User: A leucine in a loop sits at the heart of this site on the CBS domain of human H(+)/Cl(-) exchange transporter 4. How does my minibinder meet it?

Target: MRPRRGEPPLSVLTQDSMTVEDVETLIKETDYNGFPVVVSRDSERLIGFAQRRELILAIKNARQRQE

Starting binder: SNSVNGMSLAELLKEAGGDYSFAIRVVNLVLEGKEKEALKLVNEQADRDPRLVKLRKRAQKLFKEYRKKAMSPFELAQAIFEFEEEIYSQ

Advisor: Binder helices 2 and 5 close around that residue, target Leu46, while helix 1 covers target Val20, Leu55 and Ile59. All structures and binding changes here are predicted, not measured. Each candidate carries substitutions in the parent, the best binder so far.

User: Do glutamate 15 to isoleucine, alanine 16 to isoleucine and phenylalanine 74 to methionine reduce binding?

Advisor: Yes, predicted binding falls slightly, so the parent stays. Ile16 adds target Ala58 and Met74 trades target Pro8 for Leu46, but the binder shifts and loses Glu15's salt bridge to target Arg65, which may outweigh the new packing.

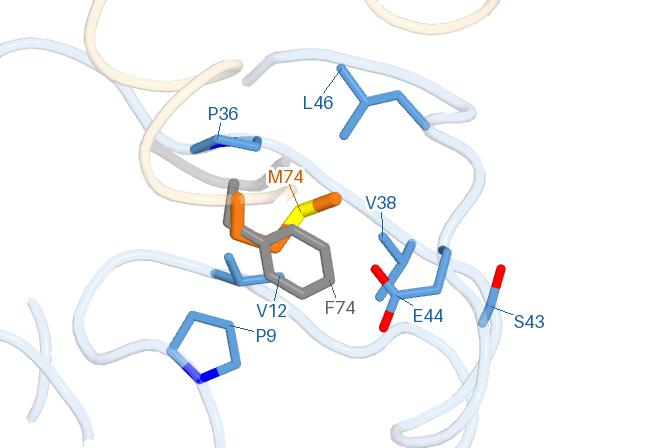
Phenylalanine 74 (gray) to methionine (orange), with target residues including Pro9, Val12 and Leu46 in blue. Here and below, any dashes link polar atoms that lie close in one sampled model; the text counts only contacts that most of the models share.

User: Up, down or flat: binding after leucine 31 to isoleucine and phenylalanine 74 to tyrosine?

Advisor: Flat, as modelled, and neither is kept. Ile31 reaches target Arg5. Tyr74 hydrogen-bonds to the target's Ser43 backbone but leaves Pro8 and Val38, so gains and losses may cancel.

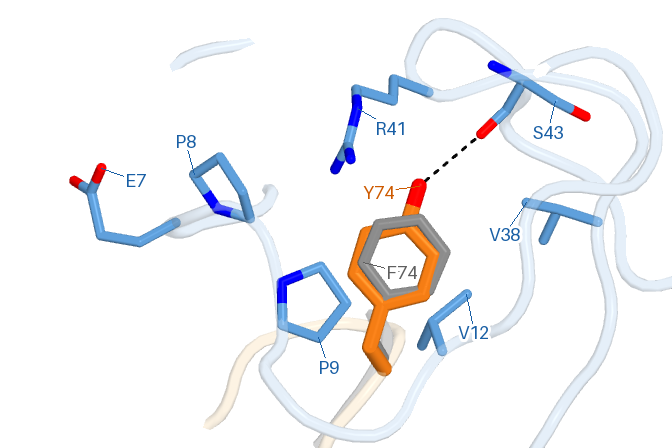
Phenylalanine 74 to tyrosine, with target Pro9, Val12 and Ser43.

User: Would leucine 9 to phenylalanine, glycine 18 to tryptophan and tyrosine 20 to valine disrupt binding?

Advisor: Yes, predicted binding weakens, and the parent stands. Phe9 adds target Leu13 and Thr19, and Trp18 reaches target Ile47, Gly48 and Ala50. Val20 loses the tyrosine's contacts with target Phe49 and Gln51. That loss or the added bulk could be responsible.

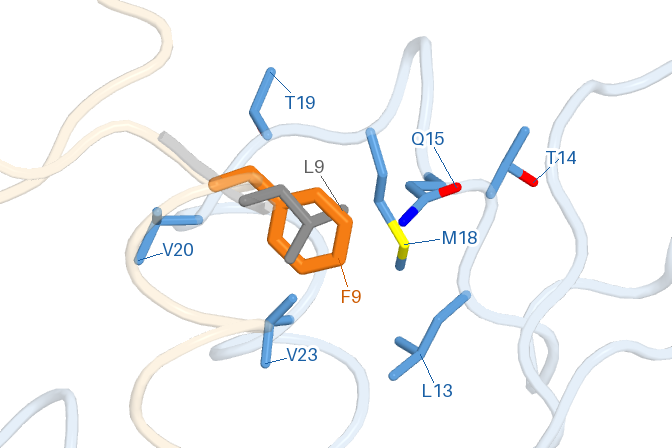
Leucine 9 to phenylalanine, with target Gln15, Met18 and Val23.

User: I need a binder at least as good as the parent. Does phenylalanine 74 to lysine with phenylalanine 81 to valine clear that bar?

Advisor: Yes, it is predicted to match the parent, without replacing it. Lys74 keeps target Val12 and Val81 keeps target Phe49, while the rings' other contacts go. Apparently neither ring is essential.

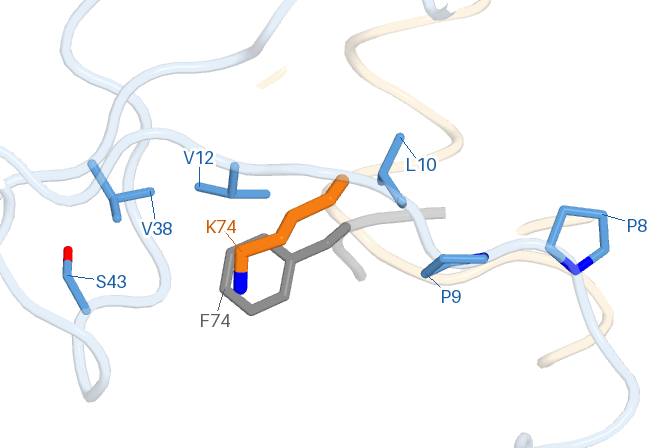
Phenylalanine 74 to lysine, with target Leu10 and Val12.

User: Are leucine 12 to isoleucine and asparagine 28 to tyrosine predicted to strengthen or weaken binding?

Advisor: They are predicted to weaken it and are dropped. In the parent, Leu12 nestles among target Val20, Leu55, Ala58 and Ile59, and Asn28 hydrogen-bonds to the target's Leu46 backbone. The candidate's placement is too uncertain to show what changes.

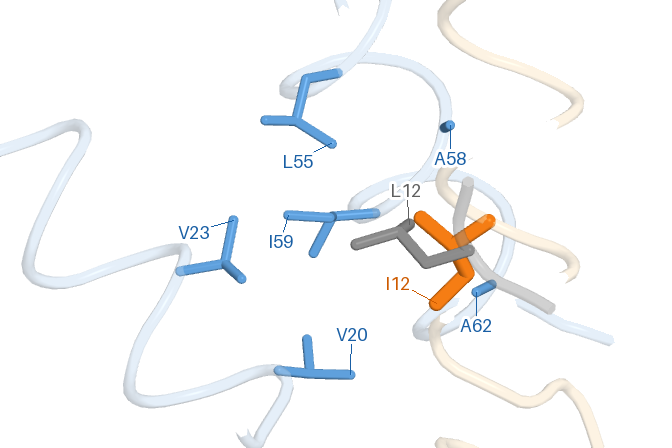
Leucine 12 to isoleucine, with target Val20, Leu55 and Ile59.

User: Is a candidate with leucine 12 to isoleucine and phenylalanine 81 to leucine stronger or weaker than the parent?

Advisor: Neither; it is computed to be about on par, so the parent remains. Ile12 only grazes leucine's patch, and Leu81 trades target Pro36 and Leu46 for Gly34 and Phe35. Tolerance of Ile12 here casts suspicion on Tyr28 in the previous candidate, without proving it.

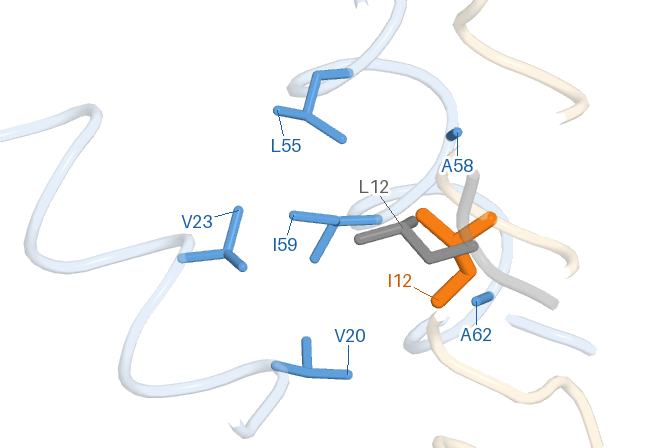
Leucine 12 to isoleucine, with target Val20, Ala58 and Ala62.

User: Do methionine 7 to tryptophan, glycine 18 to methionine and glutamate 82 to isoleucine reduce binding?

Advisor: Yes, predicted binding drops sharply, and none is kept. The parent's Met7 rests on target Ala62, Gly18 brushes target Phe49, and Glu82 has no lasting partner on the target. With no reliable structure for the candidate, the cause stays open.

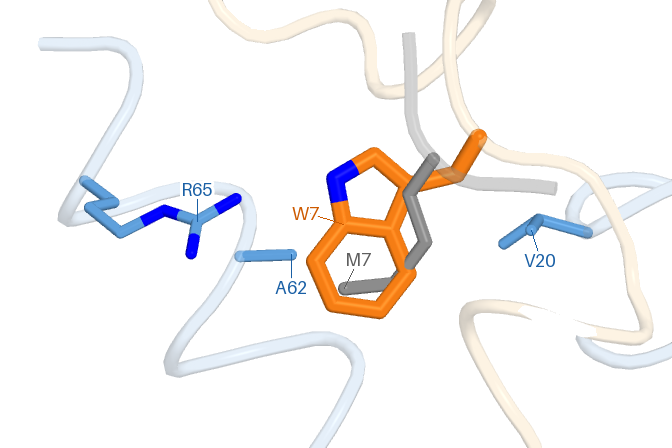
Methionine 7 to tryptophan, with target Val20, Ala62 and Arg65.

User: Up, down or flat after glycine 18 to valine and leucine 31 to isoleucine?

Advisor: Slightly up in the prediction, making this the new parent. Val18 reaches target Val37 and Gly48, and Ile31 settles against target Glu44. Binder Asp19 gains a backbone-to-backbone hydrogen bond with target Phe49, while Tyr20 releases target Phe49 and Gln51. Pairing with the target's strand may explain the gain.

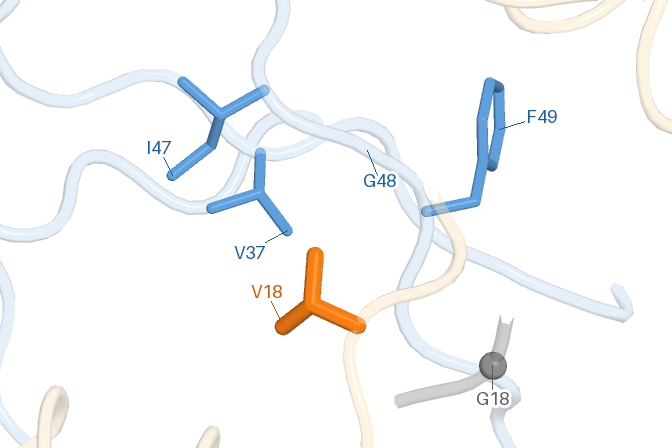
Glycine 18 to valine, the old binder overlaid on the new pose, with target Val37, Gly48 and Phe49.

User: Would tyrosine 20 to aspartate, isoleucine 24 to valine and phenylalanine 74 to tyrosine disrupt binding?

Advisor: No, they enhance predicted binding and carry forward. Asp20 skims the surface, as the parent's tyrosine does. Val24 loses target Leu46, and Tyr74 keeps only target Val12, although binder Ala77 gains target Pro36 and Leu46. These contacts do not readily explain the improvement.

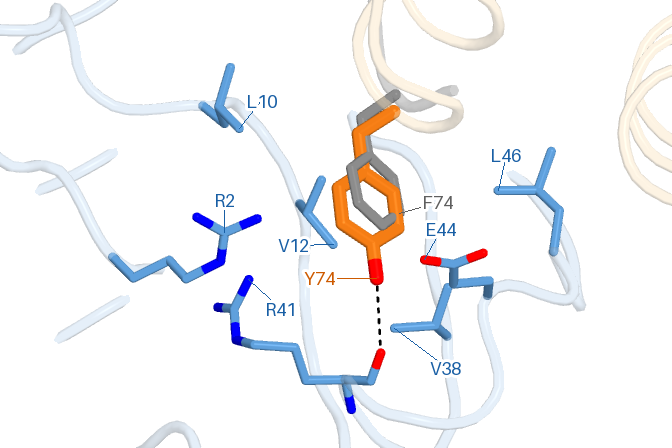
Phenylalanine 74 to tyrosine, with target Val12, Val38 and Leu46.

User: Is a candidate with asparagine 5 to tyrosine, alanine 16 to methionine and tyrosine 74 to glutamate at least as good as this parent?

Advisor: Yes, a predicted match, though the parent stays. Tyr5 preserves a backbone hydrogen bond to target Gln66, and Met16 adds target Ala58. Glu74 forms a salt bridge with target Arg4 but lies near target Glu7, so repulsion may offset attraction.

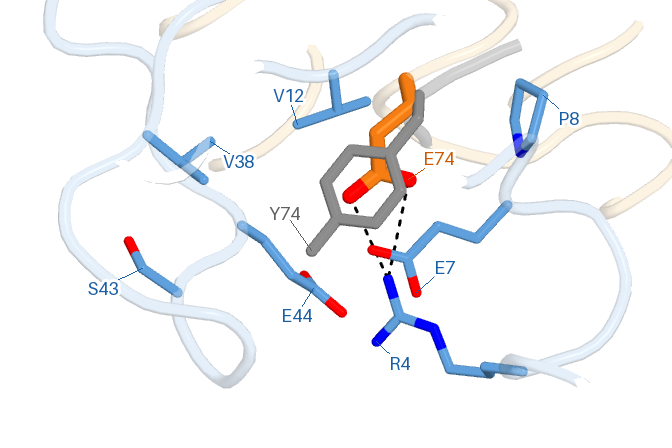
Tyrosine 74 to glutamate, with target Arg4, Glu7 and Val12.

User: Should valine 4 to tyrosine and leucine 12 to tyrosine strengthen or weaken binding?

Advisor: They are predicted to weaken it greatly and are discarded. The parent's Val4 touches target Val20 and Arg63, and Leu12 fills the neighboring hydrophobic patch. Large rings with polar tips may fit poorly there, but the candidate cannot be placed reliably.

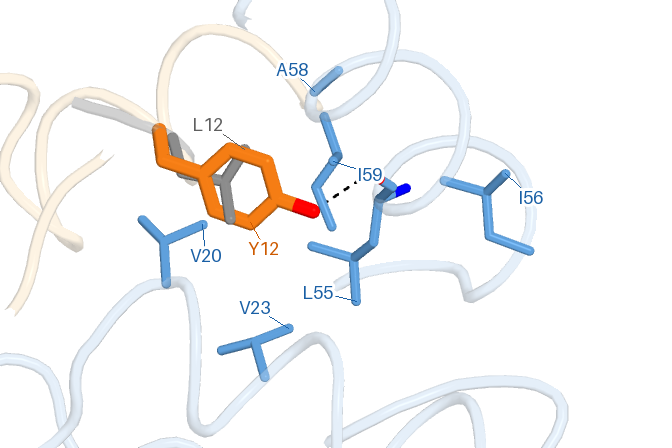
Leucine 12 to tyrosine, with target Val23, Leu55 and Ile59.

User: Stronger or weaker with valine 4 to aspartate, isoleucine 31 to arginine and alanine 77 to tryptophan?

Advisor: Far weaker, as modelled, so the parent holds. Asp4 leaves target Val20 and Arg63 for the like-charged Glu21, and Trp77 loses alanine's contacts with target Pro36 and Leu46. Repulsion and crowding plausibly outweigh Arg31's new hydrogen bond to the target's Glu44 backbone.

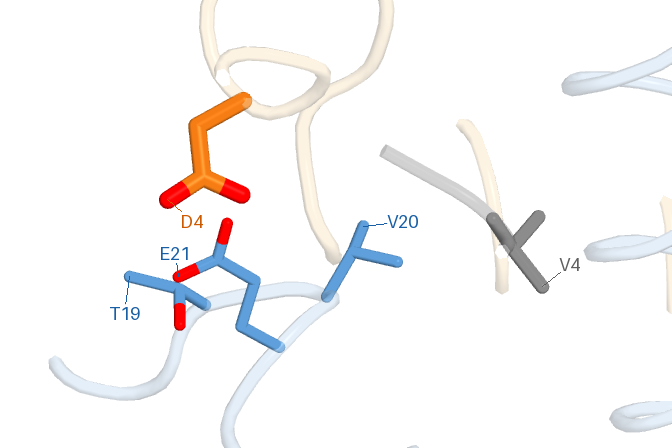
Valine 4 to aspartate, the old binder overlaid on the new pose, with target Thr19, Val20 and Glu21.

User: Do asparagine 5 to serine, aspartate 47 to lysine and methionine 71 to isoleucine reduce binding?

Advisor: No, they slightly increase predicted binding and join the parent. Ser5 retains the backbone hydrogen bond to target Gln66, and binder positions 47 and 71 make no persistent target contact before or after. The contacts leave this gain unexplained.

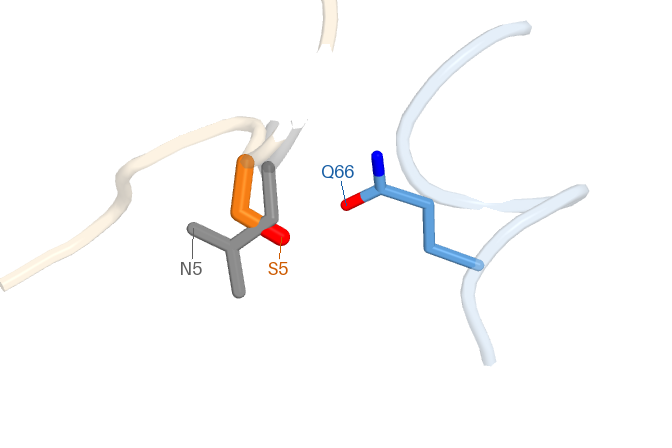
Asparagine 5 to serine, with target Gln66.

User: Up, down or flat after valine 27 to isoleucine and glutamate 84 to leucine?

Advisor: Predicted binding is up, and both are kept. Like valine, Ile27 leans on target Leu46, and its extra carbon may improve the fit. Binder Tyr74 and Gln78 also gain target Pro36. Position 84 stays off the interface, but leucine might stabilize its helix, so neither substitution earns sole credit.

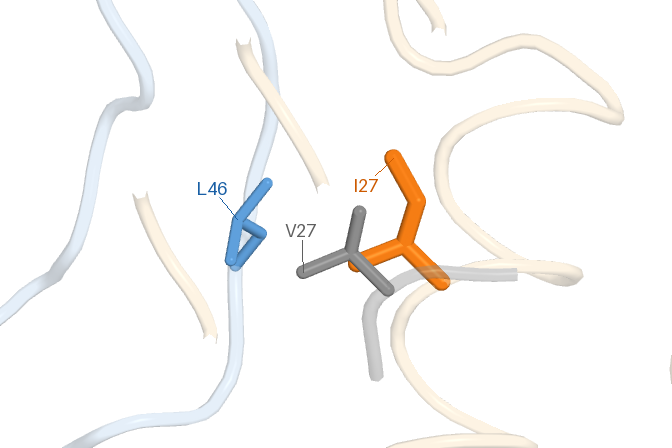
Valine 27 to isoleucine, with target Leu46.

User: Which design is best overall?

Advisor: That last candidate, predicted to bind far better than the start: SNSVSGMSLAELLKEAGVDDSFAVRVINLVIEGKEKEALKLVNEQAKRDPRLVKLRKRAQKLFKEYRKKAISPYELAQAIFEFLEEIYSQ

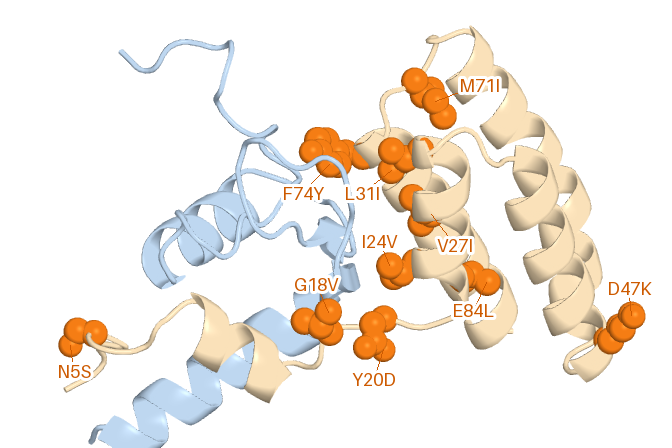
The final complex, target pale blue and binder pale orange, with side chains that differ from the start as orange spheres.

User: What does this target want from a binder?

Advisor: The predictions favor moderately sized hydrophobic side chains on two patches. Binder Val4, Met7, Leu9 and Leu12 cover the target's helical face around Val20, Val23 and Leu55. Binder Val18, Val24 and Ile27 cover target Gly48 and Leu46, with the small Ala77 against target Pro36.

They also favor polar anchors: binder Glu15 paired with target Arg65, and hydrogen bonds from binder Asn28, Gln78 and the Asp19 backbone to the target backbone at Leu46, Gly34 and Phe49, respectively. Binder positions 74 and 81 look more forgiving.

Because the substitutions come in groups, the warnings are inferences: avoid large aromatics at binder positions 7, 12, 28 and 77, a negative charge at position 4 beside target Glu21, and loss of the salt bridge to target Arg65.